The target is the transglycosylase-like protein with SLT domain from Neorhizobium, and the starting binder is a nanobody.

Target sequence: MPADVQRLVAETARRYGVNEDLAVAIAWAESDFDTKRNSPKGARGPMQLMPETAARFGVEDICDPTQNVEGGVRYLRVLQEEFKNPLLIAAAYNSGEQRIYQYAGIPPFPETVRYVAKVINYQLGLRMPTPKSRVGISGARTFAGTDRGKDIRIVPIEKNGRFIGGVMHF

Starting binder sequence: QVQLVETGGGLVQPGGSLRLSCTASGFTRIPIFMTWYRQAPGKQRELVAVINKDGSETNYTDSVRGRFTISRDNTKNMVYLQMNSLKPEDTAVYYCNVGFAGSWGQGTQVTVSS

Structure prediction before any mutation:
């Protein structure tokens, strides 16, 4: 059950001294708490643990939700100790820690940048504002292209080159 | 800029021993994991052993547990794999690396044959 997996992630993060909201956001971004999620590259389970990460932490059954979450959280603890900053931690979880060193920050990979945004928006409850969302309607009053035709290129806009709590613009 | 150079491979008889070395350079920080991999002909590269930053935690694939020992010397930027009780199925090119992605070295060939 997704709520049980979410509690498992939060409890495991607490036990290892990992930020609970960040761990939950990562599990959500990876699988939406799906215990059966598989990727083409071999990632498995609620925290999309790669076989190499499983090996690093001695995880015997990568498909077992408890072991999967423990491996992912233990990796997060290592990343938290090394990088401290949640943006770097999320980027490292997605791209591997060596990429953080290689690029001296968040790697400019489209997948990683989108992943970091997805994780942080969830962790902090951020929502991109649509200044006309109230005017154009609830979902029941849709124009051609308004509900489904909302610009999928609408992205948070940053102020001064940094994330600011609330709205981000690019 | 990360460069990895593996040495110490060779031809040995079953039951023999080898010690592999990996010199790592070009890092701005000491890698938090160093990993030995191997690739046999026609097979995918597989993880063999991993060691954390200070050497306090190690893990091994089941087929080598108890026979291989990974270690590191951060003052020399070296990682080692002591391989004992070698078997023909250990025949492969051995590589060291950092993390999930990065440049690979040339590797070092280990051949175990009677």
């Amino acid at each position: 059950m997704p709520a049980d997996v979410q509690r498992l992630v939060a409890e495991t993060a607490r036990r290892y001294g990992v930020n609970e909201d960040l761990a939950v956001a990562i599990a959500w971004a990876e699988s939406d708490f799906d215990t059966k999620r598989n990727s083409p590259k071999g990632a498995r389970g609620p925290m999309q643990l790669m076989p190499e990460t499983a090996a690093r932490f001695g995880v015997e059954d990568i498909c077992d939700p408890t072991q999967n979450v423990e491996g992912g959280v233990r990796y997060l603890r290592v990343l938290q100790e090394e990088f401290k900053n949640p943006l770097l931690i999320a980027a490292a979880y997605n791209s591997g820690e060596q990429r953080i060193y290689q690029y001296a920050g968040i790697p400019p990979f489209p997948e990683t940048v989108r992943y970091v945004a997805k994780v942080i928006n969830y962790q902090l409850g951020l929502r991109m504002p649509t200044p006309k969302s109230r005017v154009g309607i609830s979902g029941a009053r849709t124009f051609a292209g308004t509900d489904r035709g909302k610009d999928i290129r609408i992205v948070p806009i940053e102020k001064n080159g940094r994330f600011i709590g609330g709205v981000m613009h690019f | 800029q990360v460069q990895l150079v593996e040495t110490g491979g060779g031809l040995v008889q079953p039951g023999g021993s080898l010690r592999l070395s990996c010199t790592a350079s070009g890092f701005t920080r000491i890698p938090i994991f160093m990993t030995w991999y191997r690739q046999a002909p026609g097979k995918q590269r597989e993880l063999v052993a991993v060691i954390n930053k200070d050497g306090s935690e190690t893990n091994y694939t089941d087929s080598v547990r108890g026979r291989f020992t990974i270690s590191r010397d951060n003052t020399k930027n070296m990682v080692y794999l002591q391989m004992n009780s070698l078997k023909p199925e250990d025949t492969a090119v051995y590589y060291c690396n950092v993390g999930f992605a990065g440049s690979w070295g040339q590797g070092t060939q280990v051949t175990v044959s009677s």

Every gain, loss or null result described here is a computed estimate, as are the structures themselves; none has been measured.

The first variant carries the mutation F to E at position 33, in the binder's CDR1, and its computed binding goes far down. Residues are numbered straight along each chain as shown, and each variant is compared with the template, meaning the best design so far. In the template, the binder's F33 lies against the target's R56, F57, Y75 and V78. The model gives E33 no dependable placement, so its new contacts can't be read. A likely reason for the drop is that a negative charge is poorly suited to a patch lined by F57, Y75 and V78. The template stays as it was.

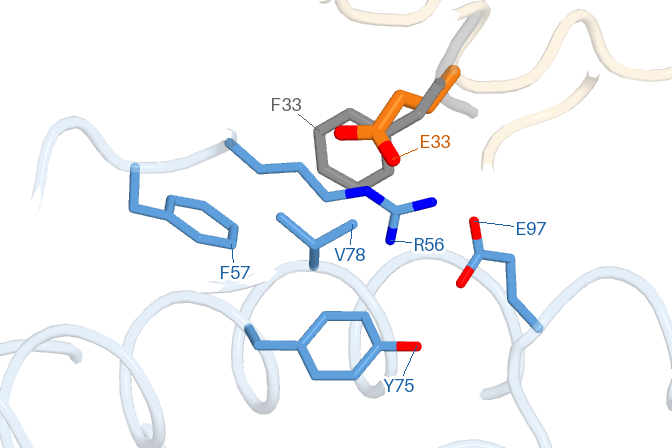
F to E at position 33, with the old side chain in gray, the new one in orange and the target's R56, F57, Y75, V78 and E97 in blue. Only one of the repeated predictions is pictured each time, with dashes for its possible hydrogen bonds; the text follows the consensus of the predictions, so the two can differ.

Next comes I to T at position 32, also in CDR1. This variant is predicted to bind far worse. The binder's I32 touches the target's V78, E82 and E97, making a greasy contact with V78 and lying along the carbon chains of the two glutamates. T32 can't be placed with confidence. Threonine is smaller and more polar than isoleucine, so it probably fills this spot less well. The template is unchanged.

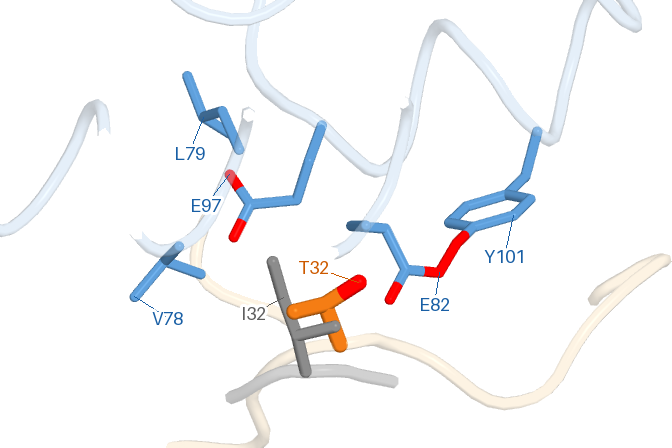
I to T at position 32, with the target's V78, L79, E82, E97 and Y101.

The next variant combines two mutations: I to F at position 32 in CDR1, and V to T at position 50 in CDR2. Together they are expected to hurt badly. In the template, I32 makes the contacts just described, while the binder's V50 rests against the target's R56. Neither replacement has a reliable modelled position. Phenylalanine is bulkier than isoleucine and threonine is more polar than valine, so either change could be responsible, and this pair can't say which. The same template goes forward.

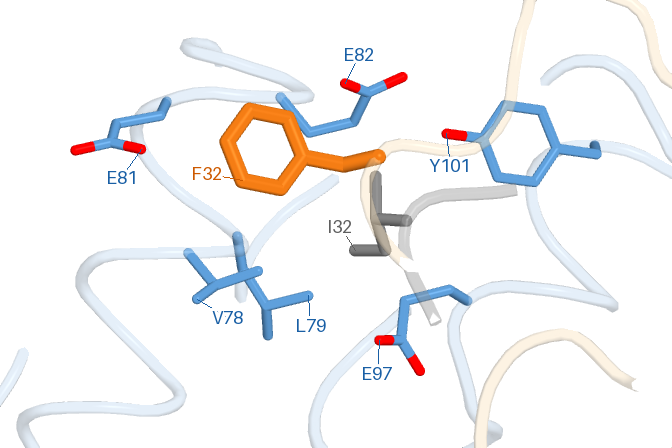
I to F at position 32, with the target's V78, L79, E81, E82, E97 and Y101.

Two CDR1 neighbors change in the following variant: T to D at position 28 and R to K at position 29. Predicted affinity is about the same. The binder's T28 only grazes the target's Y101, and D28 has no lasting contact. R29 lies against Y101, and K29 still does. Keeping both that contact and the positive charge at position 29 may be why so little changes. Elsewhere, the binder's F100 gains contact with the target's Q98, while Y37 loses its packing against E52. With no gain, the template stays.

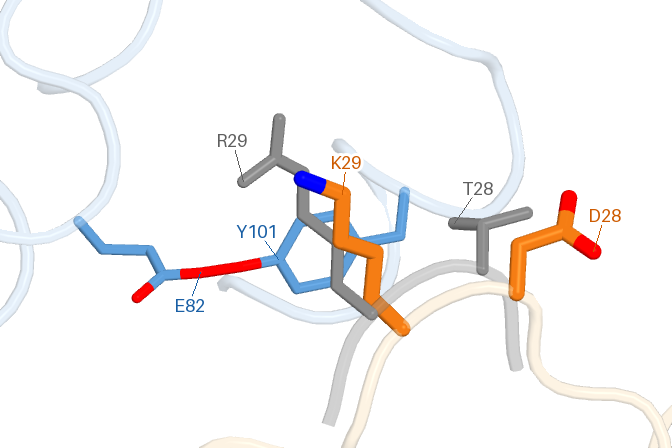
T to D at position 28 and R to K at position 29, with the target's E82 and Y101.

Position 33 is revisited with F to I, and the variant ranks far lower. Isoleucine is nonpolar, like the phenylalanine it replaces, but it has no aromatic ring to set against the target's R56, F57, Y75 and V78. That missing ring is a plausible reason for the loss, although the model offers no trustworthy placement for I33 to confirm it. The template is kept.

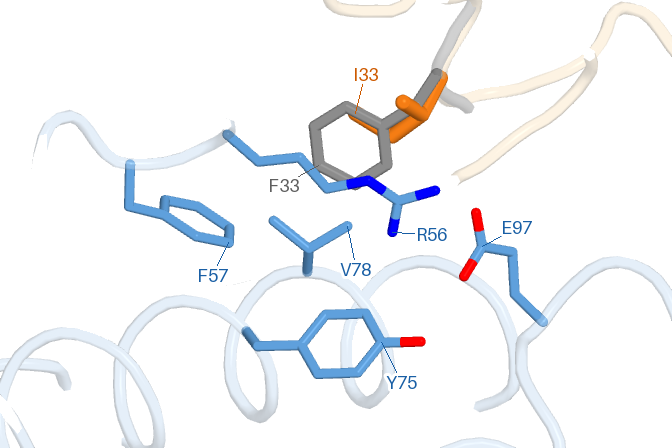
F to I at position 33, with the target's R56, F57, Y75, V78 and E97.

In CDR3, the next mutation is F to D at position 100. Computed binding hardly moves. The binder's F100 leans on the target's E52, R56 and G96; D100 gives these up for a slight touch on the target's R99. Losing a large aromatic side chain at so little predicted cost suggests that its contacts contribute little in this template, which remains in place.

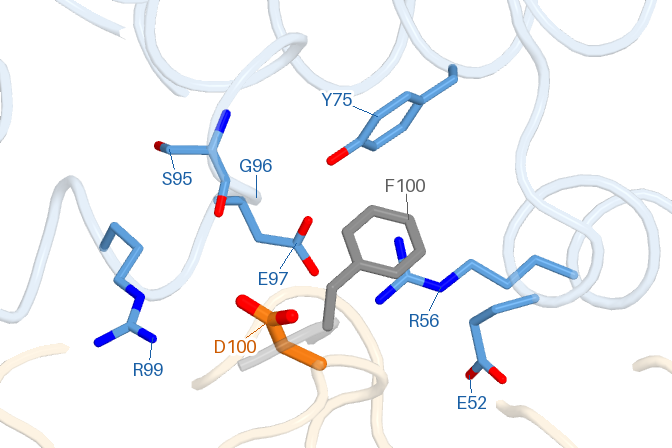
F to D at position 100, with the target's E52, R56, Y75, S95, G96, E97 and R99.

F to I at position 27, at the start of CDR1, is likewise expected to make little difference. The binder's F27 sits against the target's Q98, whereas I27 has no stable contact, and Y37 again loses its packing against E52. The flat result suggests that this aromatic contact with a polar glutamine is dispensable. The template does not change.

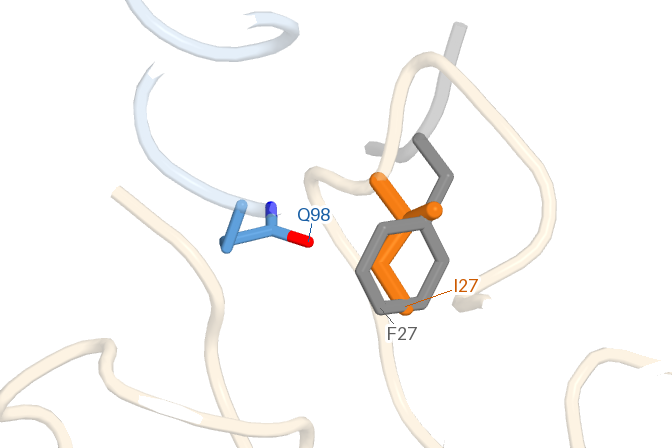
F to I at position 27, with the target's Q98.

The next variant, K to S at position 53 in CDR2, has far lower predicted affinity. The binder's K53 forms a salt bridge with the target's E82. Serine has no charge and can't replace that bridge, which probably accounts for much of the loss, even though S53 itself is not placed with confidence. The template carries on.

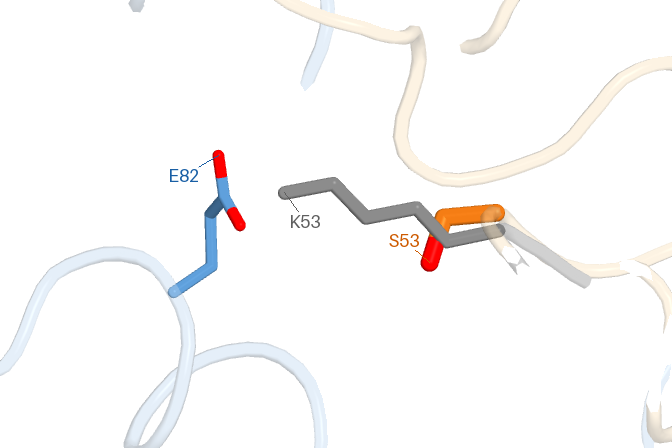
K to S at position 53, with the target's E82.

T to I at position 58, also in CDR2, is predicted to bind better. Yet neither T58 nor I58 has a steady contact with the target, so any benefit must be indirect. The modelled contacts shift elsewhere: the binder's I32 gains the target's F83 and Y101 but loses V78, and F33 gains E97. In CDR3, V98 loses Q98 and F100 loses G96. These exchanges don't clearly explain the gain. This variant becomes the new template.

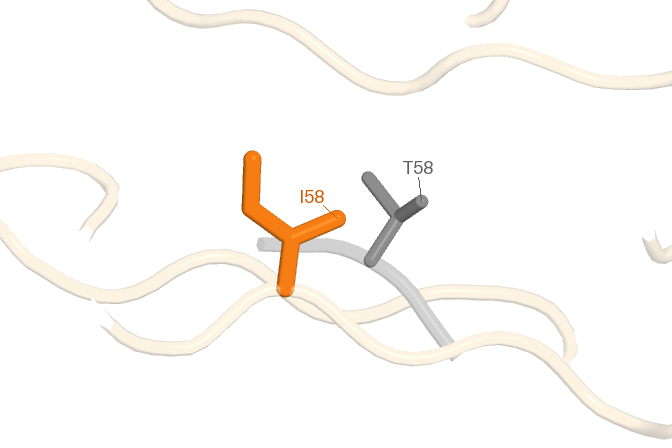
T to I at position 58, where no target residue is close enough to be drawn.

On this new template, F to D at position 100 is tried again, and this time the variant ranks higher. The setting has changed: with I58 present, the binder's F100 no longer holds a steady contact with the target. D100 lightly touches the target's Q98 and Q102. A polar side chain may simply suit these polar neighbors better than an aromatic ring with nothing to rest on. The same mutation was neutral earlier, so its predicted value depends on the surrounding design. D100 is carried forward in the template.

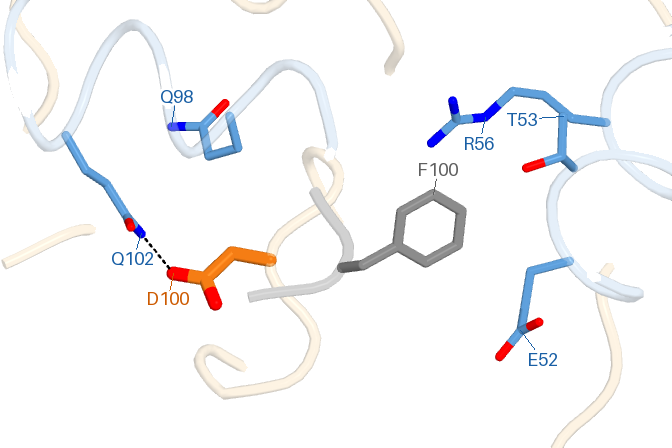
F to D at position 100 on the template with I58, with the target's E52, T53, R56, Q98 and Q102.

At position 53, the next mutation is K to R, and predicted affinity is lower, though the fall is less severe than with serine. Arginine keeps the positive charge, and the modelled salt bridge with the target's E82 survives. The listed contacts therefore don't explain why lysine is preferred. The template keeps K53.

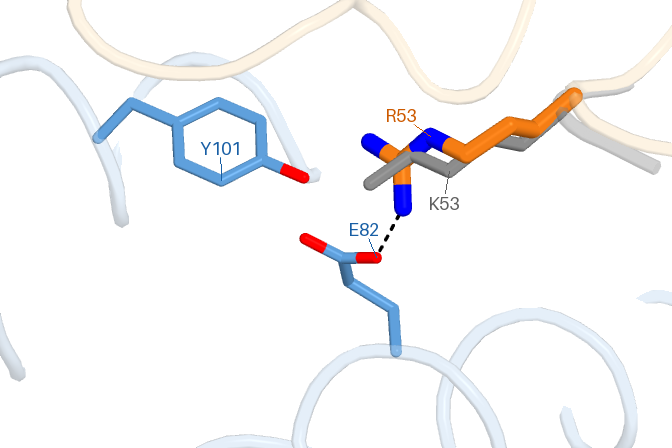
K to R at position 53, with the target's E82 and Y101.

E to S at position 57 in CDR2 is expected to hurt badly. In the template, the binder's E57 forms salt bridges with the target's R74 and R77 and also lies against the target's F57. S57 manages only faint contact with R56 and R74. Removing a negative charge that faces two arginines is the likely cause. The template holds.

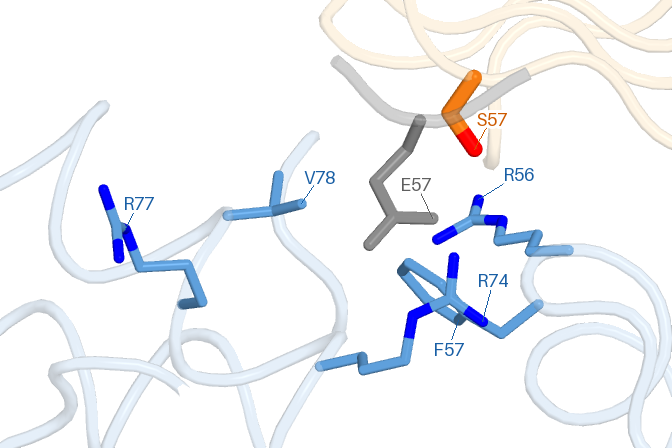
E to S at position 57, with the target's R56, F57, R74, R77 and V78.

With N to I at position 59, near the end of CDR2, computed binding again goes far down. The side chain of the binder's N59 hydrogen-bonds to the backbone of the target's R56 and touches R56 and F57. I59 keeps both of those neighbors and adds G58, but a hydrocarbon side chain can't make the hydrogen bond. That loss probably outweighs the extra packing. The binder's I32 also loses Y101. The template stays put.

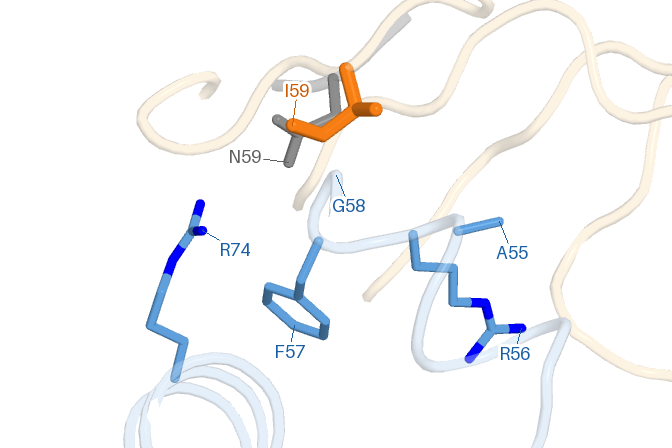
N to I at position 59, with the target's A55, R56, F57, G58 and R74.

Another pair follows: R to F at position 29 in CDR1 and N to T at position 52 in CDR2. The double variant is predicted to bind better. The binder's R29 lies against the target's Y101; F29 keeps that contact and adds Q98. N52 merely brushes V78, while T52 settles against it. An aromatic residue beside Y101 and a less polar one beside V78 both make chemical sense, but the mutations were made together, so their shares of the gain are unknown. Both enter the template.

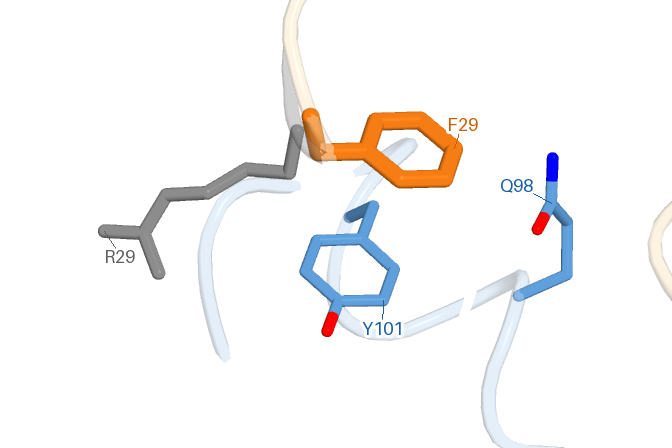
R to F at position 29, with the target's Q98 and Y101.

In CDR3, G to R at position 99 ranks far lower. The binder's G99 has only light contact with the target's R56, E97 and Q98. The new R99 gains a salt bridge with E97, a hydrogen bond to Y75 and packing against R56, but it also brings its positive charge close to that of R56. This repulsion, or the sheer bulk of arginine where glycine was, may outweigh the new bonds. The binder's I32 also loses Y101. The template retains G99.

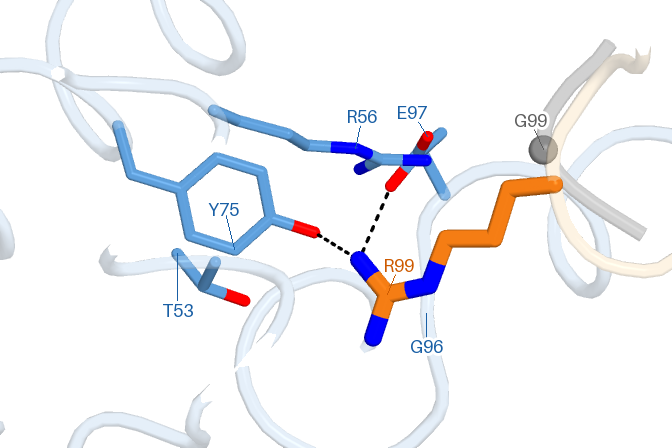
G to R at position 99, with the target's T53, R56, Y75, G96 and E97.

The last variant makes the small change F to Y at position 33, and its predicted affinity is far lower. Y33 gains hydrogen bonds to the target's R56 and E97 and still touches both, but it loses F57, Y75 and V78. The backbone of the binder's V98 also gains a hydrogen bond to Q98. The added polar hydroxyl probably suits this largely nonpolar patch poorly, and the new hydrogen bonds don't make up for it in the prediction. The template is unchanged.

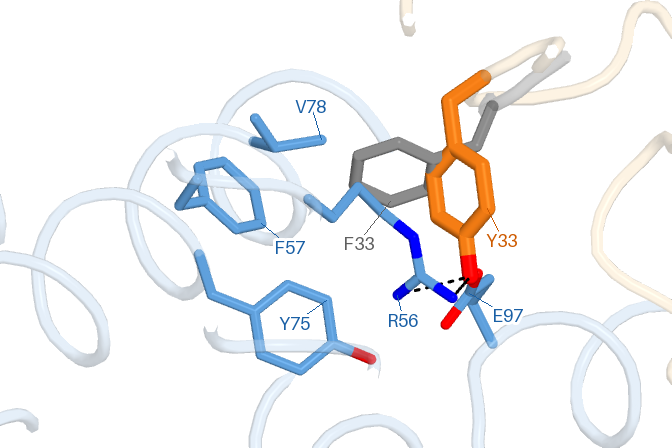
F to Y at position 33, with the target's R56, F57, Y75, V78 and E97.

The overall best is therefore the design carrying F29, T52, I58 and D100, which is predicted to bind far better than the starting binder.

Final binder sequence: QVQLVETGGGLVQPGGSLRLSCTASGFTFIPIFMTWYRQAPGKQRELVAVITKDGSEINYTDSVRGRFTISRDNTKNMVYLQMNSLKPEDTAVYYCNVGDAGSWGQGTQVTVSS

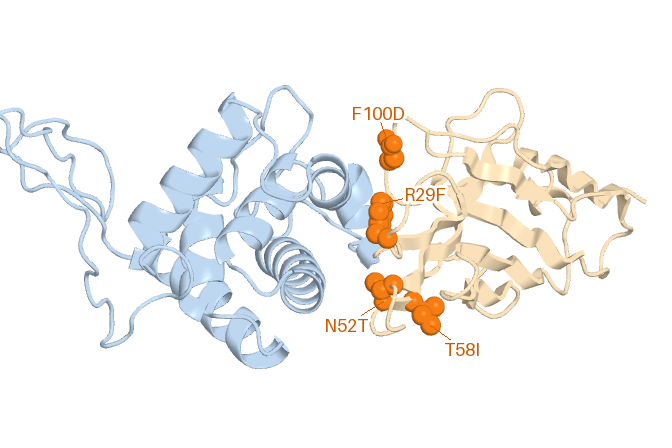
The whole final complex, with the target in pale blue, the binder in pale orange and the side chains that differ from the start as orange spheres.

Taken together, the predictions favor a binder with a nonpolar, aromatic center and well-matched charges around it. Position 33 calls for phenylalanine against the target's F57, Y75 and V78: a charge, a side chain without a ring and an added hydroxyl all fare far worse. Position 32 favors isoleucine over threonine; phenylalanine there remains unresolved, because it was tried only alongside the change at position 50.

Around that center, position 53 needs a positive charge for the target's E82, with lysine preferred to arginine. Position 57 needs a negative charge for the target's R74 and R77, and position 59 needs a side chain that can hydrogen-bond to the backbone of R56, as asparagine does. Packing alone does not replace these polar links.

The edges are more forgiving. Position 27 tolerates the loss of its aromatic ring, and position 100 accepts aspartate, with a predicted benefit only once I58 is present. Isoleucine at position 58 helps without touching the target, for reasons the contacts leave open. Phenylalanine at 29 and threonine at 52 help as a pair. What to avoid is polarity or charge at position 33, loss of the charges at 53 and 57, and a bulky positive side chain at position 99, close to the target's R56.